Substitutions in a minibinder against a Burkholderiales thioesterase

A tryptophan marks the site studied here, sitting on a helix beside a β-strand in a thioesterase from Burkholderiales. The binder is a 67-residue miniprotein. All structures and outcomes below are model predictions, and experiments might show different effects on binding.

Target sequence, possibly one domain of the protein: MAESAQLDYVIRTGLMRDMLSRGYSFVNTSQLVRFARPVRLFSRVAVASQVIYADDKCAYFHHVFTVGTLLHAEVFVKMKFKKGRLTIAPSQLLGSFAGPKPALLQHWDDTLAAAPQDLHA

Starting binder: MNENEITITAYAFEFDGVKLGVYVVRQGDRVTYIVEQKENPEEIPSDDEEERRMAKAAARFVYENFL

The two are predicted to dock like this:
């Protein structure tokens, strides 16, 4: 709980801006979207963001879009960190995550890895 | 029975020069949209016009909020 809230705070308060000033860059490689309710309107959407997993290759962010108390959409973002041509292990910057990779993220990676091949054959 | 079957379709969209592929992954009633920026996105569509529209909505949502 405190670690997740701290990571969400760091992202919102400008870790990205600080890292950009130090010469790091971020590459959003893929996004996974789920709609829970019709997104009819953007009038008062709240967004809560957190890092839910990171290893030596990717960081995975989770953004939850709500109206009032109701979930409307969620977006997961798969992000690589770079400095010049070097890929930087996100776990070095964001800390280690205990336990196995969540199944959703593994299925996501598997789908992307299979994309060069015919998935329906 | 068929609730364990996973089906995947793919759509290609472009917004202001940015090319996005969307995989639509269905299992039972669950639908997930996986968006990826790539130079030559695949098109393996269904004949479901609503599916293409929702895939485009997911891609536009990503483009406007995360890219």

Initially, the binder's third strand pairs with the target strand through backbone hydrogen bonds, from Y33 to target V33 and from V35 to target S30 and Q31. Binder I34 packs against the tryptophan, W108, together with target L32, T111 and L112, while the binder's helix covers target Q31, V33, F35, F65 and V75. Each step modifies the incumbent, the best design so far, and is compared with it.

The first step, V62Y, makes the predicted interaction weaker than that of the starting design. The valine, on the binder's helix, rests against target Q31. With tyrosine there, the complex cannot be placed reliably, so no new contacts can be read. The larger ring may be hard to accommodate in this design, which remains the incumbent.

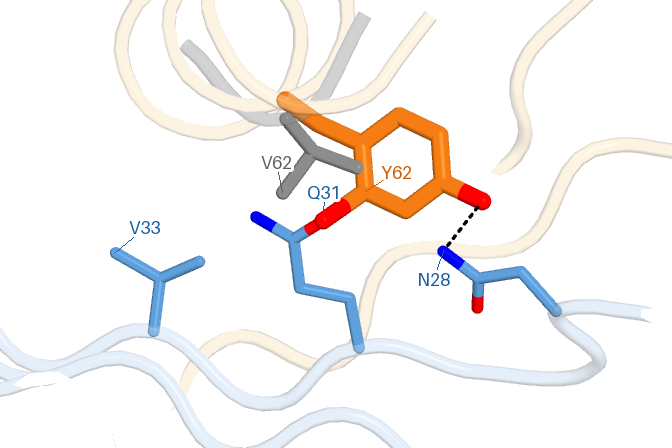
V62Y near target N28, Q31 and V33, with the old side chain gray, the new one orange and target residues blue. Dashes in these pictures mark polar contacts in a single prediction; the description keeps to bonds found in a majority of the models.

The modeled complex suggests that T32D with N65S tightens binding. On the third strand, threonine touches only target L32, whereas aspartate keeps that contact and forms a salt bridge with target R34. Helix position 65 has no persistent contact as either residue. The charge pair is the likelier explanation, although the substitutions are not tested separately. Both are carried forward.

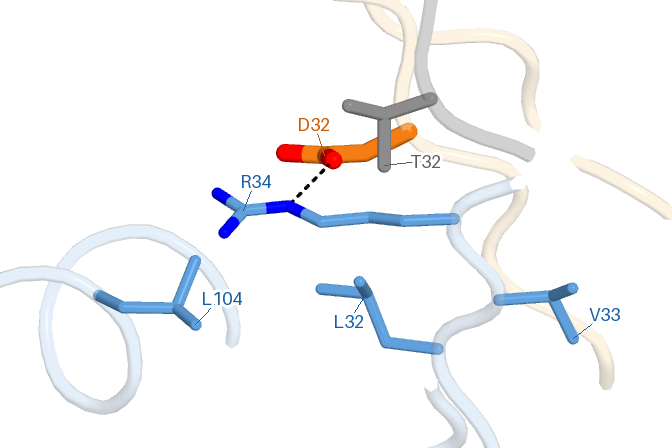
T32D beside target L32, V33 and R34.

For A58M, the computed outcome is a loss of engagement. Methionine meets target V33 and F35 from the helix just as alanine does, but binder Y33 loses its contact with F35. The longer side chain probably crowds a space that a methyl group already fills, and alanine stays.

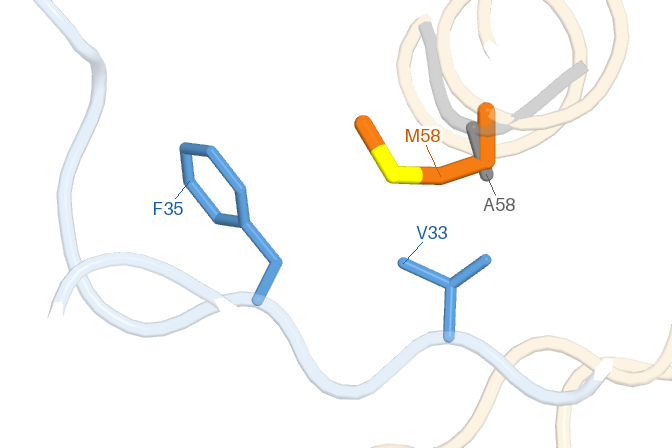
A58M against target V33 and F35.

The next step applies V62Y to the incumbent, and the prediction is greatly enhanced binding. Where valine reaches only target Q31, tyrosine packs along N28, S30 and Q31 and hydrogen-bonds to the N28 backbone. The pose shifts: binder R30 meets target R34 and binder F66 packs against N28, while the helix gives up contacts with target H63 and F65. The same substitution fared poorly before T32D and N65S, so its value evidently depends on the surrounding sequence. This variant becomes the incumbent.

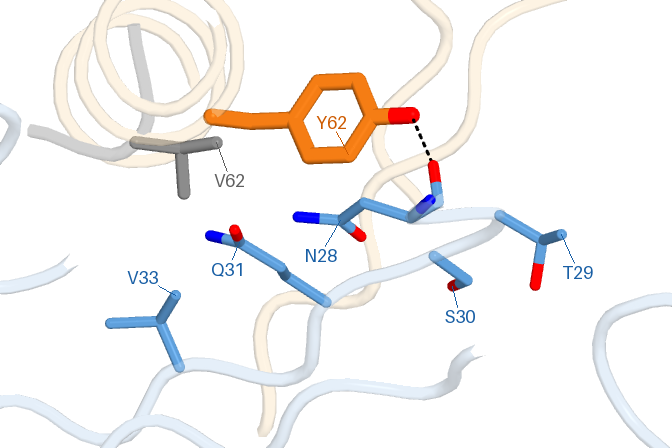
V62Y alongside target N28, S30 and Q31.

Relative to this incumbent, Y33H with E36F makes the modeled interaction far weaker. Both lie on the pairing strand. Y33 bonds to the backbone of target V33 and packs on F35, but histidine instead meets target L32. Position 36 leaves target L112 and takes up the backbone bonds to S30 and Q31 originally made by binder V35. The strand appears to have slipped out of register in a different pose, and the pair is discarded.

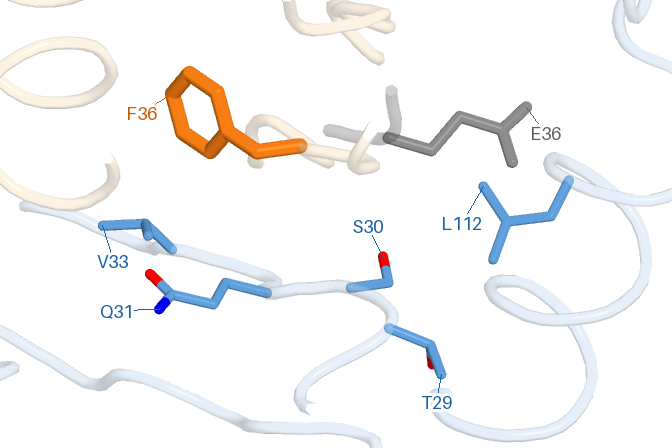
E36F with target S30, Q31, V33 and L112.

The model suggests that I8L with Y33R loosens binding sharply. On the first strand, isoleucine lies against target L119, whereas leucine only grazes target T111. Arginine preserves the backbone bond to target V33 and the contact with F35, which binder A57 now also touches. The lost L119 contact or a charge beside a hydrophobic patch could be responsible. Neither substitution is kept.

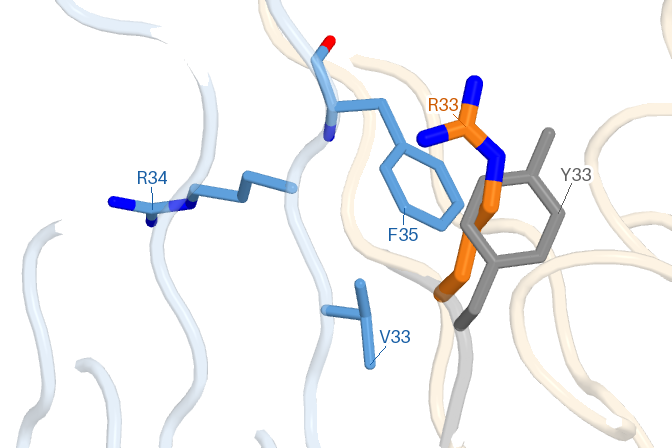
Y33R near target V33, R34 and F35.

The predicted outcome of E36L with A58N is a large loss. The incumbent's E36 rests on target L112 and its A58 on target V33 and F35, but the variant has no dependable pose. A larger, polar residue plausibly suits that hydrophobic surface poorly, though E36L may also contribute. The incumbent stands.

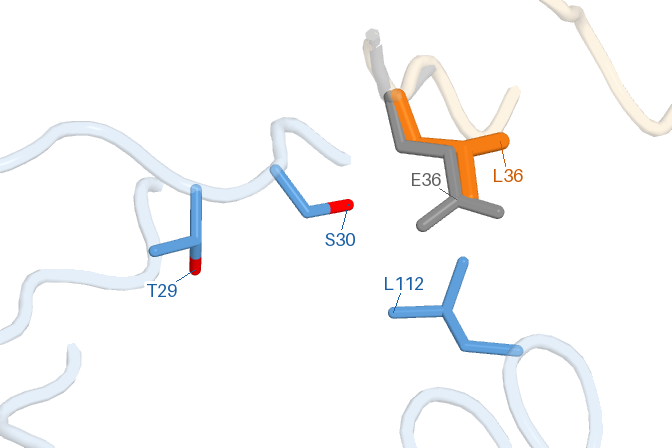
E36L near target T29, S30 and L112, with the variant laid onto the earlier design's pose.

With D32N and Y62Q, the prediction is reduced binding. Asparagine still hydrogen-bonds to target R34 but lacks the charge for a salt bridge. Glutamine packs on target S30 and Q31 and bonds to the Q31 backbone, yet no longer reaches N28. Although binder F61 gains contact with Q31, the new hydrogen bonds apparently do not compensate for what is lost, and both substitutions are dropped.

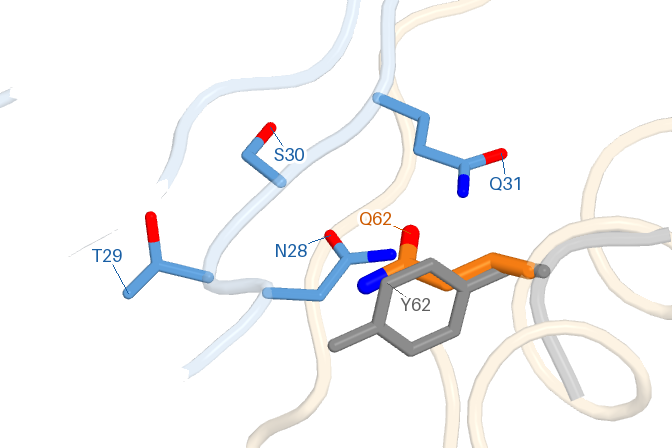
Y62Q beside target N28, S30 and Q31.

I8M leaves the predicted interaction about as strong as the incumbent's. Methionine retains the contact with target L119 and adds one with P116 in the same loop. This edge of the site seems to accept a flexible hydrophobic chain without rewarding the extra reach, so isoleucine remains.

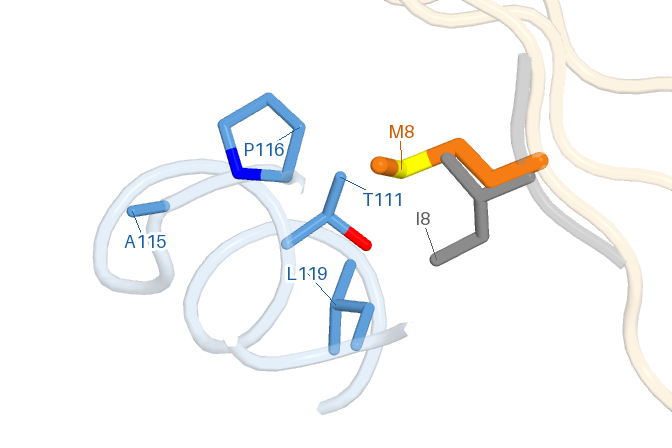
I8M near target P116 and L119.

Modeling suggests that Y23M with R30H loosens binding considerably. In the incumbent, Y23 on the second strand packs against target T111, and R30 on the third lies against target R34 despite their like charges. Removing that repulsion might seem helpful, but the variant cannot be positioned with confidence. The contacts do not reveal which substitution is responsible, and neither is retained.

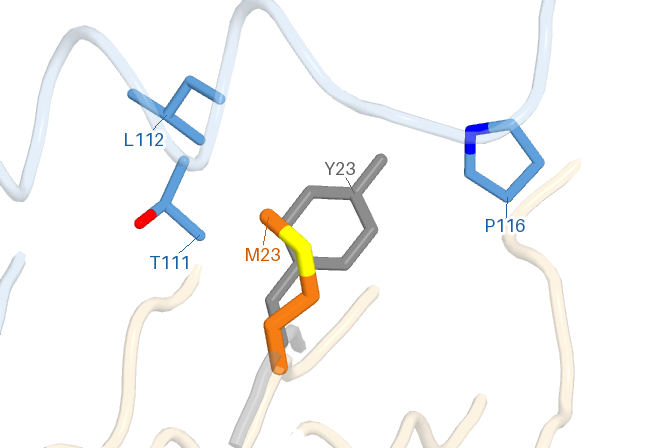
Y23M near target T111, L112 and P116.

For A58L with E64W, the computed result is a large loss of engagement. On the helix, E64 has no lasting target contact, while A58 faces target V33 and F35. No reliable complex emerges. Crowding at position 58 would fit the earlier results, although the tryptophan's effect cannot be separated, and the incumbent is unchanged.

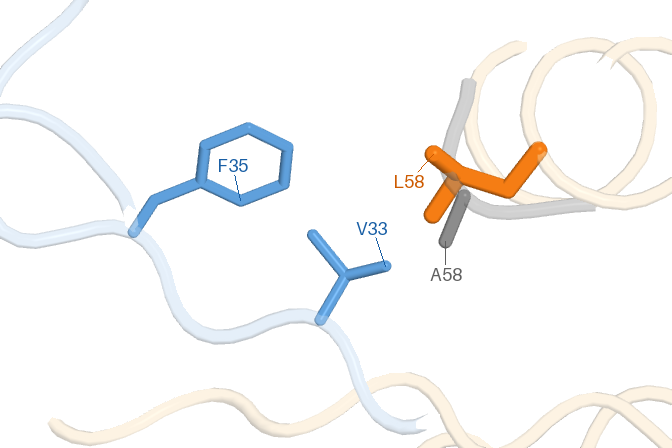
A58L beside target V33 and F35.

A58I, taken alone, is predicted to reduce binding greatly. In place of alanine's packing on target V33 and F35, isoleucine merely brushes Q31 and V33. The pose shifts, separating binder M54 from target F35, F61 from target V75 and R30 from target R34. Binder E43 gains a salt bridge with target K80, but this does not recover the loss. The branched side chain seems to lever the helix away, and alanine is kept.

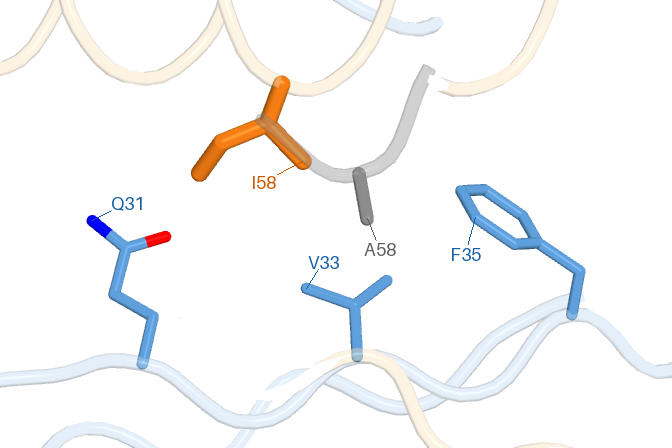
A58I near target Q31, V33 and F35.

Compared with the incumbent, D32E with R53E makes the predicted interaction weaker. Glutamate preserves both the packing on target L32 and the salt bridge with R34, and helix position 53 stays clear of the target. Binder R30 loses its contact with R34, but the contacts otherwise offer little explanation. The pair is set aside.

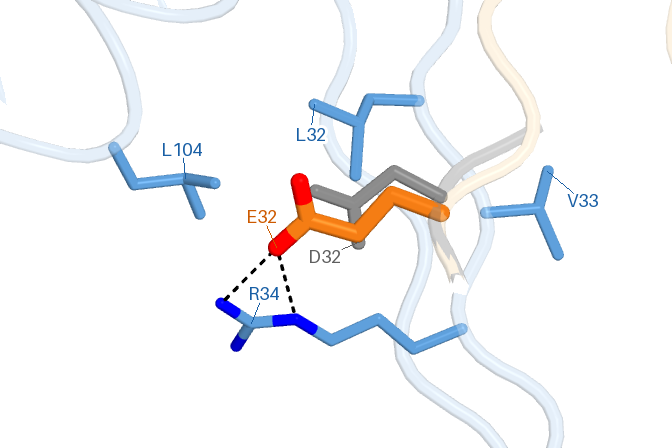
D32E beside target L32 and R34.

The modeled complex indicates that E42R with S65N loosens binding markedly. Loop position 42 trades a glancing contact with target H120 for packing on P116. Serine 65, which in the incumbent's pose hydrogen-bonds to target Q31, gives way to an asparagine with no stable contact, while binder A58 and F61 engage Q31 instead. The serine may therefore matter more than it first appeared to, though the arginine could share the blame. Both are rejected.

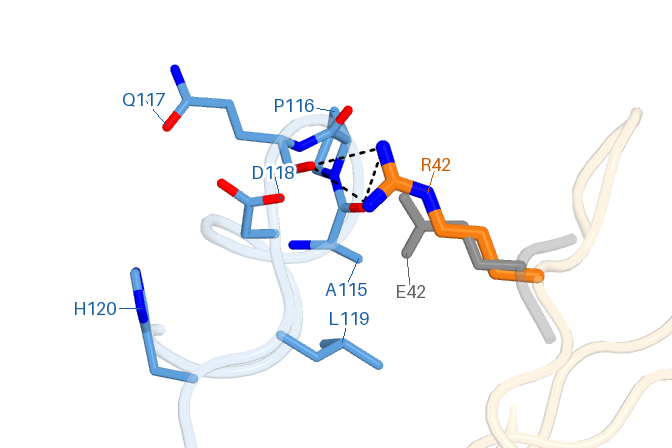
E42R near target P116 and H120.

The predicted outcome of Q27R with M54R is an improvement. On the second strand, glutamine has no sustained contact, whereas arginine packs against target H107 and hydrogen-bonds to it. On the helix, R54 keeps methionine's contact with target F35, presumably through its long aliphatic stem. The new H107 contact is the visible gain, but credit belongs to the pair, which enters the incumbent.

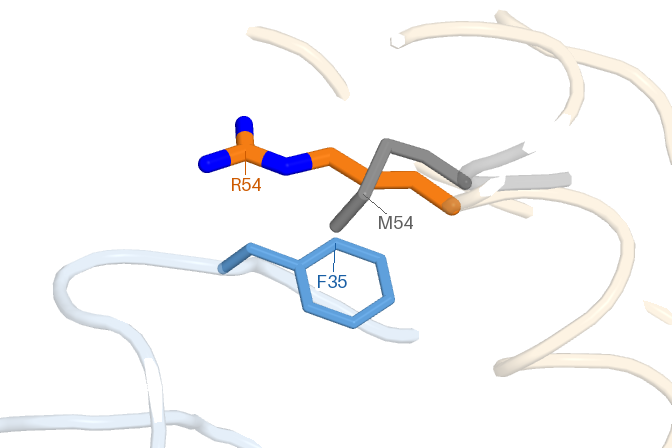
M54R against target F35.

With V35Q and Y62F, the prediction is much reduced binding. Glutamine maintains the strand's backbone bonds to target S30 and Q31 and adds packing on Q31. Phenylalanine, lacking the hydroxyl, loses the bond to target N28 and the contact with S30, touching only Q31. The pose shifts and binder R27 no longer packs on target H107. This suggests an anchoring role for the hydroxyl, although V35Q is not excluded as a cause. The incumbent holds.

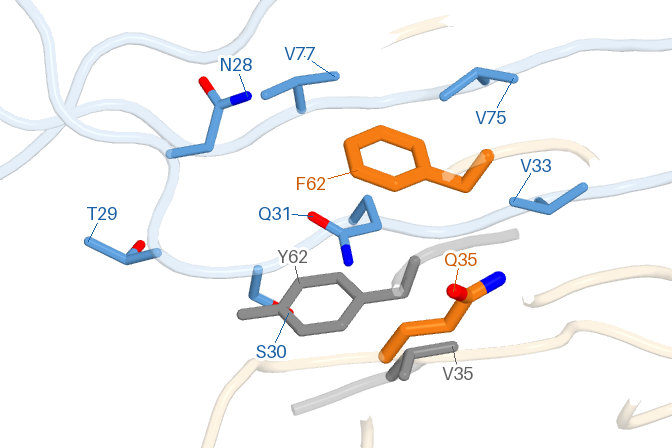
V35Q and Y62F near target N28, S30 and Q31.

R27Q with Y62V makes the computed interaction far weaker than the incumbent's. These reversions remove the hydrogen bonds to target H107 and N28, leaving valine against Q31 alone. In the shifted pose, binder Y23 moves from target T111 and P116 to L112 and A115, and F61 replaces R54 against target F35. The result is consistent with the lost bonds steadying the binder, and neither reversion is adopted.

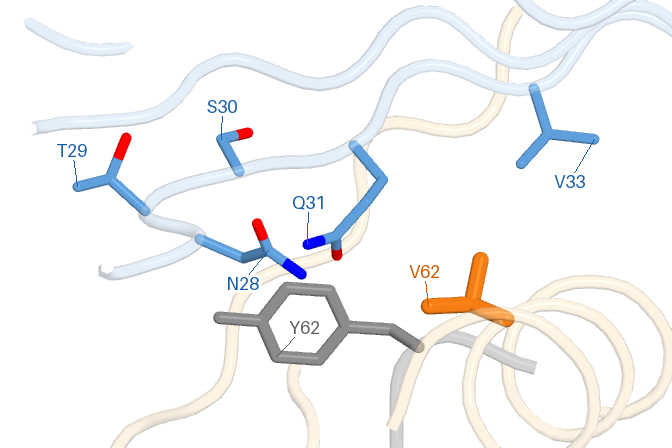
Y62V beside target N28, S30 and Q31.

The model suggests that I34F loosens binding severely. Isoleucine projects from the pairing strand into the pocket formed by target L32, W108, T111 and L112, whereas the phenylalanine variant finds no credible pose. The rigid ring is probably too large or the wrong shape for this pocket, so isoleucine stays.

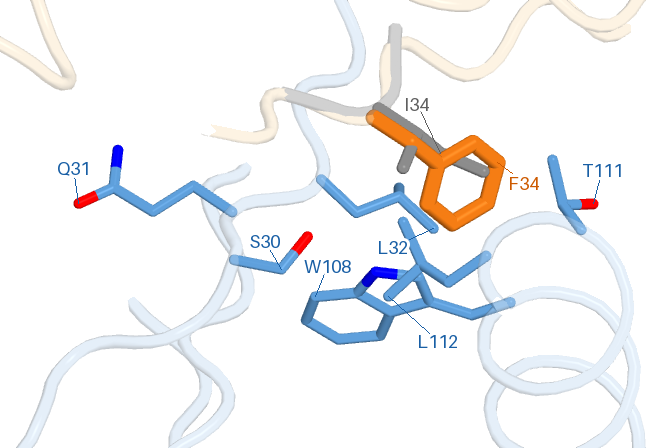
I34F near target L32, W108, T111 and L112, with the variant laid onto the earlier design's pose.

The best design overall carries Q27R, T32D, M54R, V62Y and N65S. Its interface is modeled with confidence, and its predicted binding is far stronger than at the start.

Final binder: MNENEITITAYAFEFDGVKLGVYVVRRGDRVDYIVEQKENPEEIPSDDEEERRRAKAAARFYYESFL

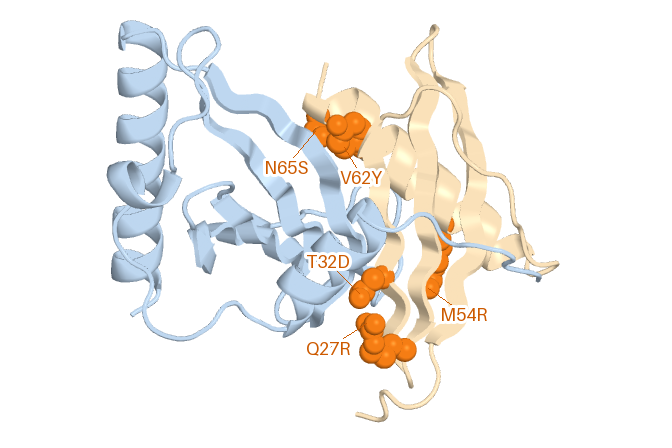
The final complex, with the target pale blue, the binder pale orange and side chains that differ from the start as orange spheres.

The predictions favor a binder whose residues 33 to 35 pair in register with the target strand from S30 to V33. On one face, they favor isoleucine at 34 in the W108 pocket and a hydrophobic residue at 8 against target L119. On the other, they favor alanine at 58, close against target V33, with Y33 near target F35. Around this core, the preferred design offers aspartate at 32 to target R34, arginine at 27 to target H107 and tyrosine at 62 to the N28 backbone. The tyrosine helps only in the background containing D32 and S65, and support for the residues at 27, 32, 33, 54 and 65 comes from paired substitutions.

The predictions argue against enlarging position 58, placing an aromatic ring in the W108 pocket, or giving up the tyrosine at 62 once it is seated. Extra contacts appear to be worth little against this target when they displace the strand or helix.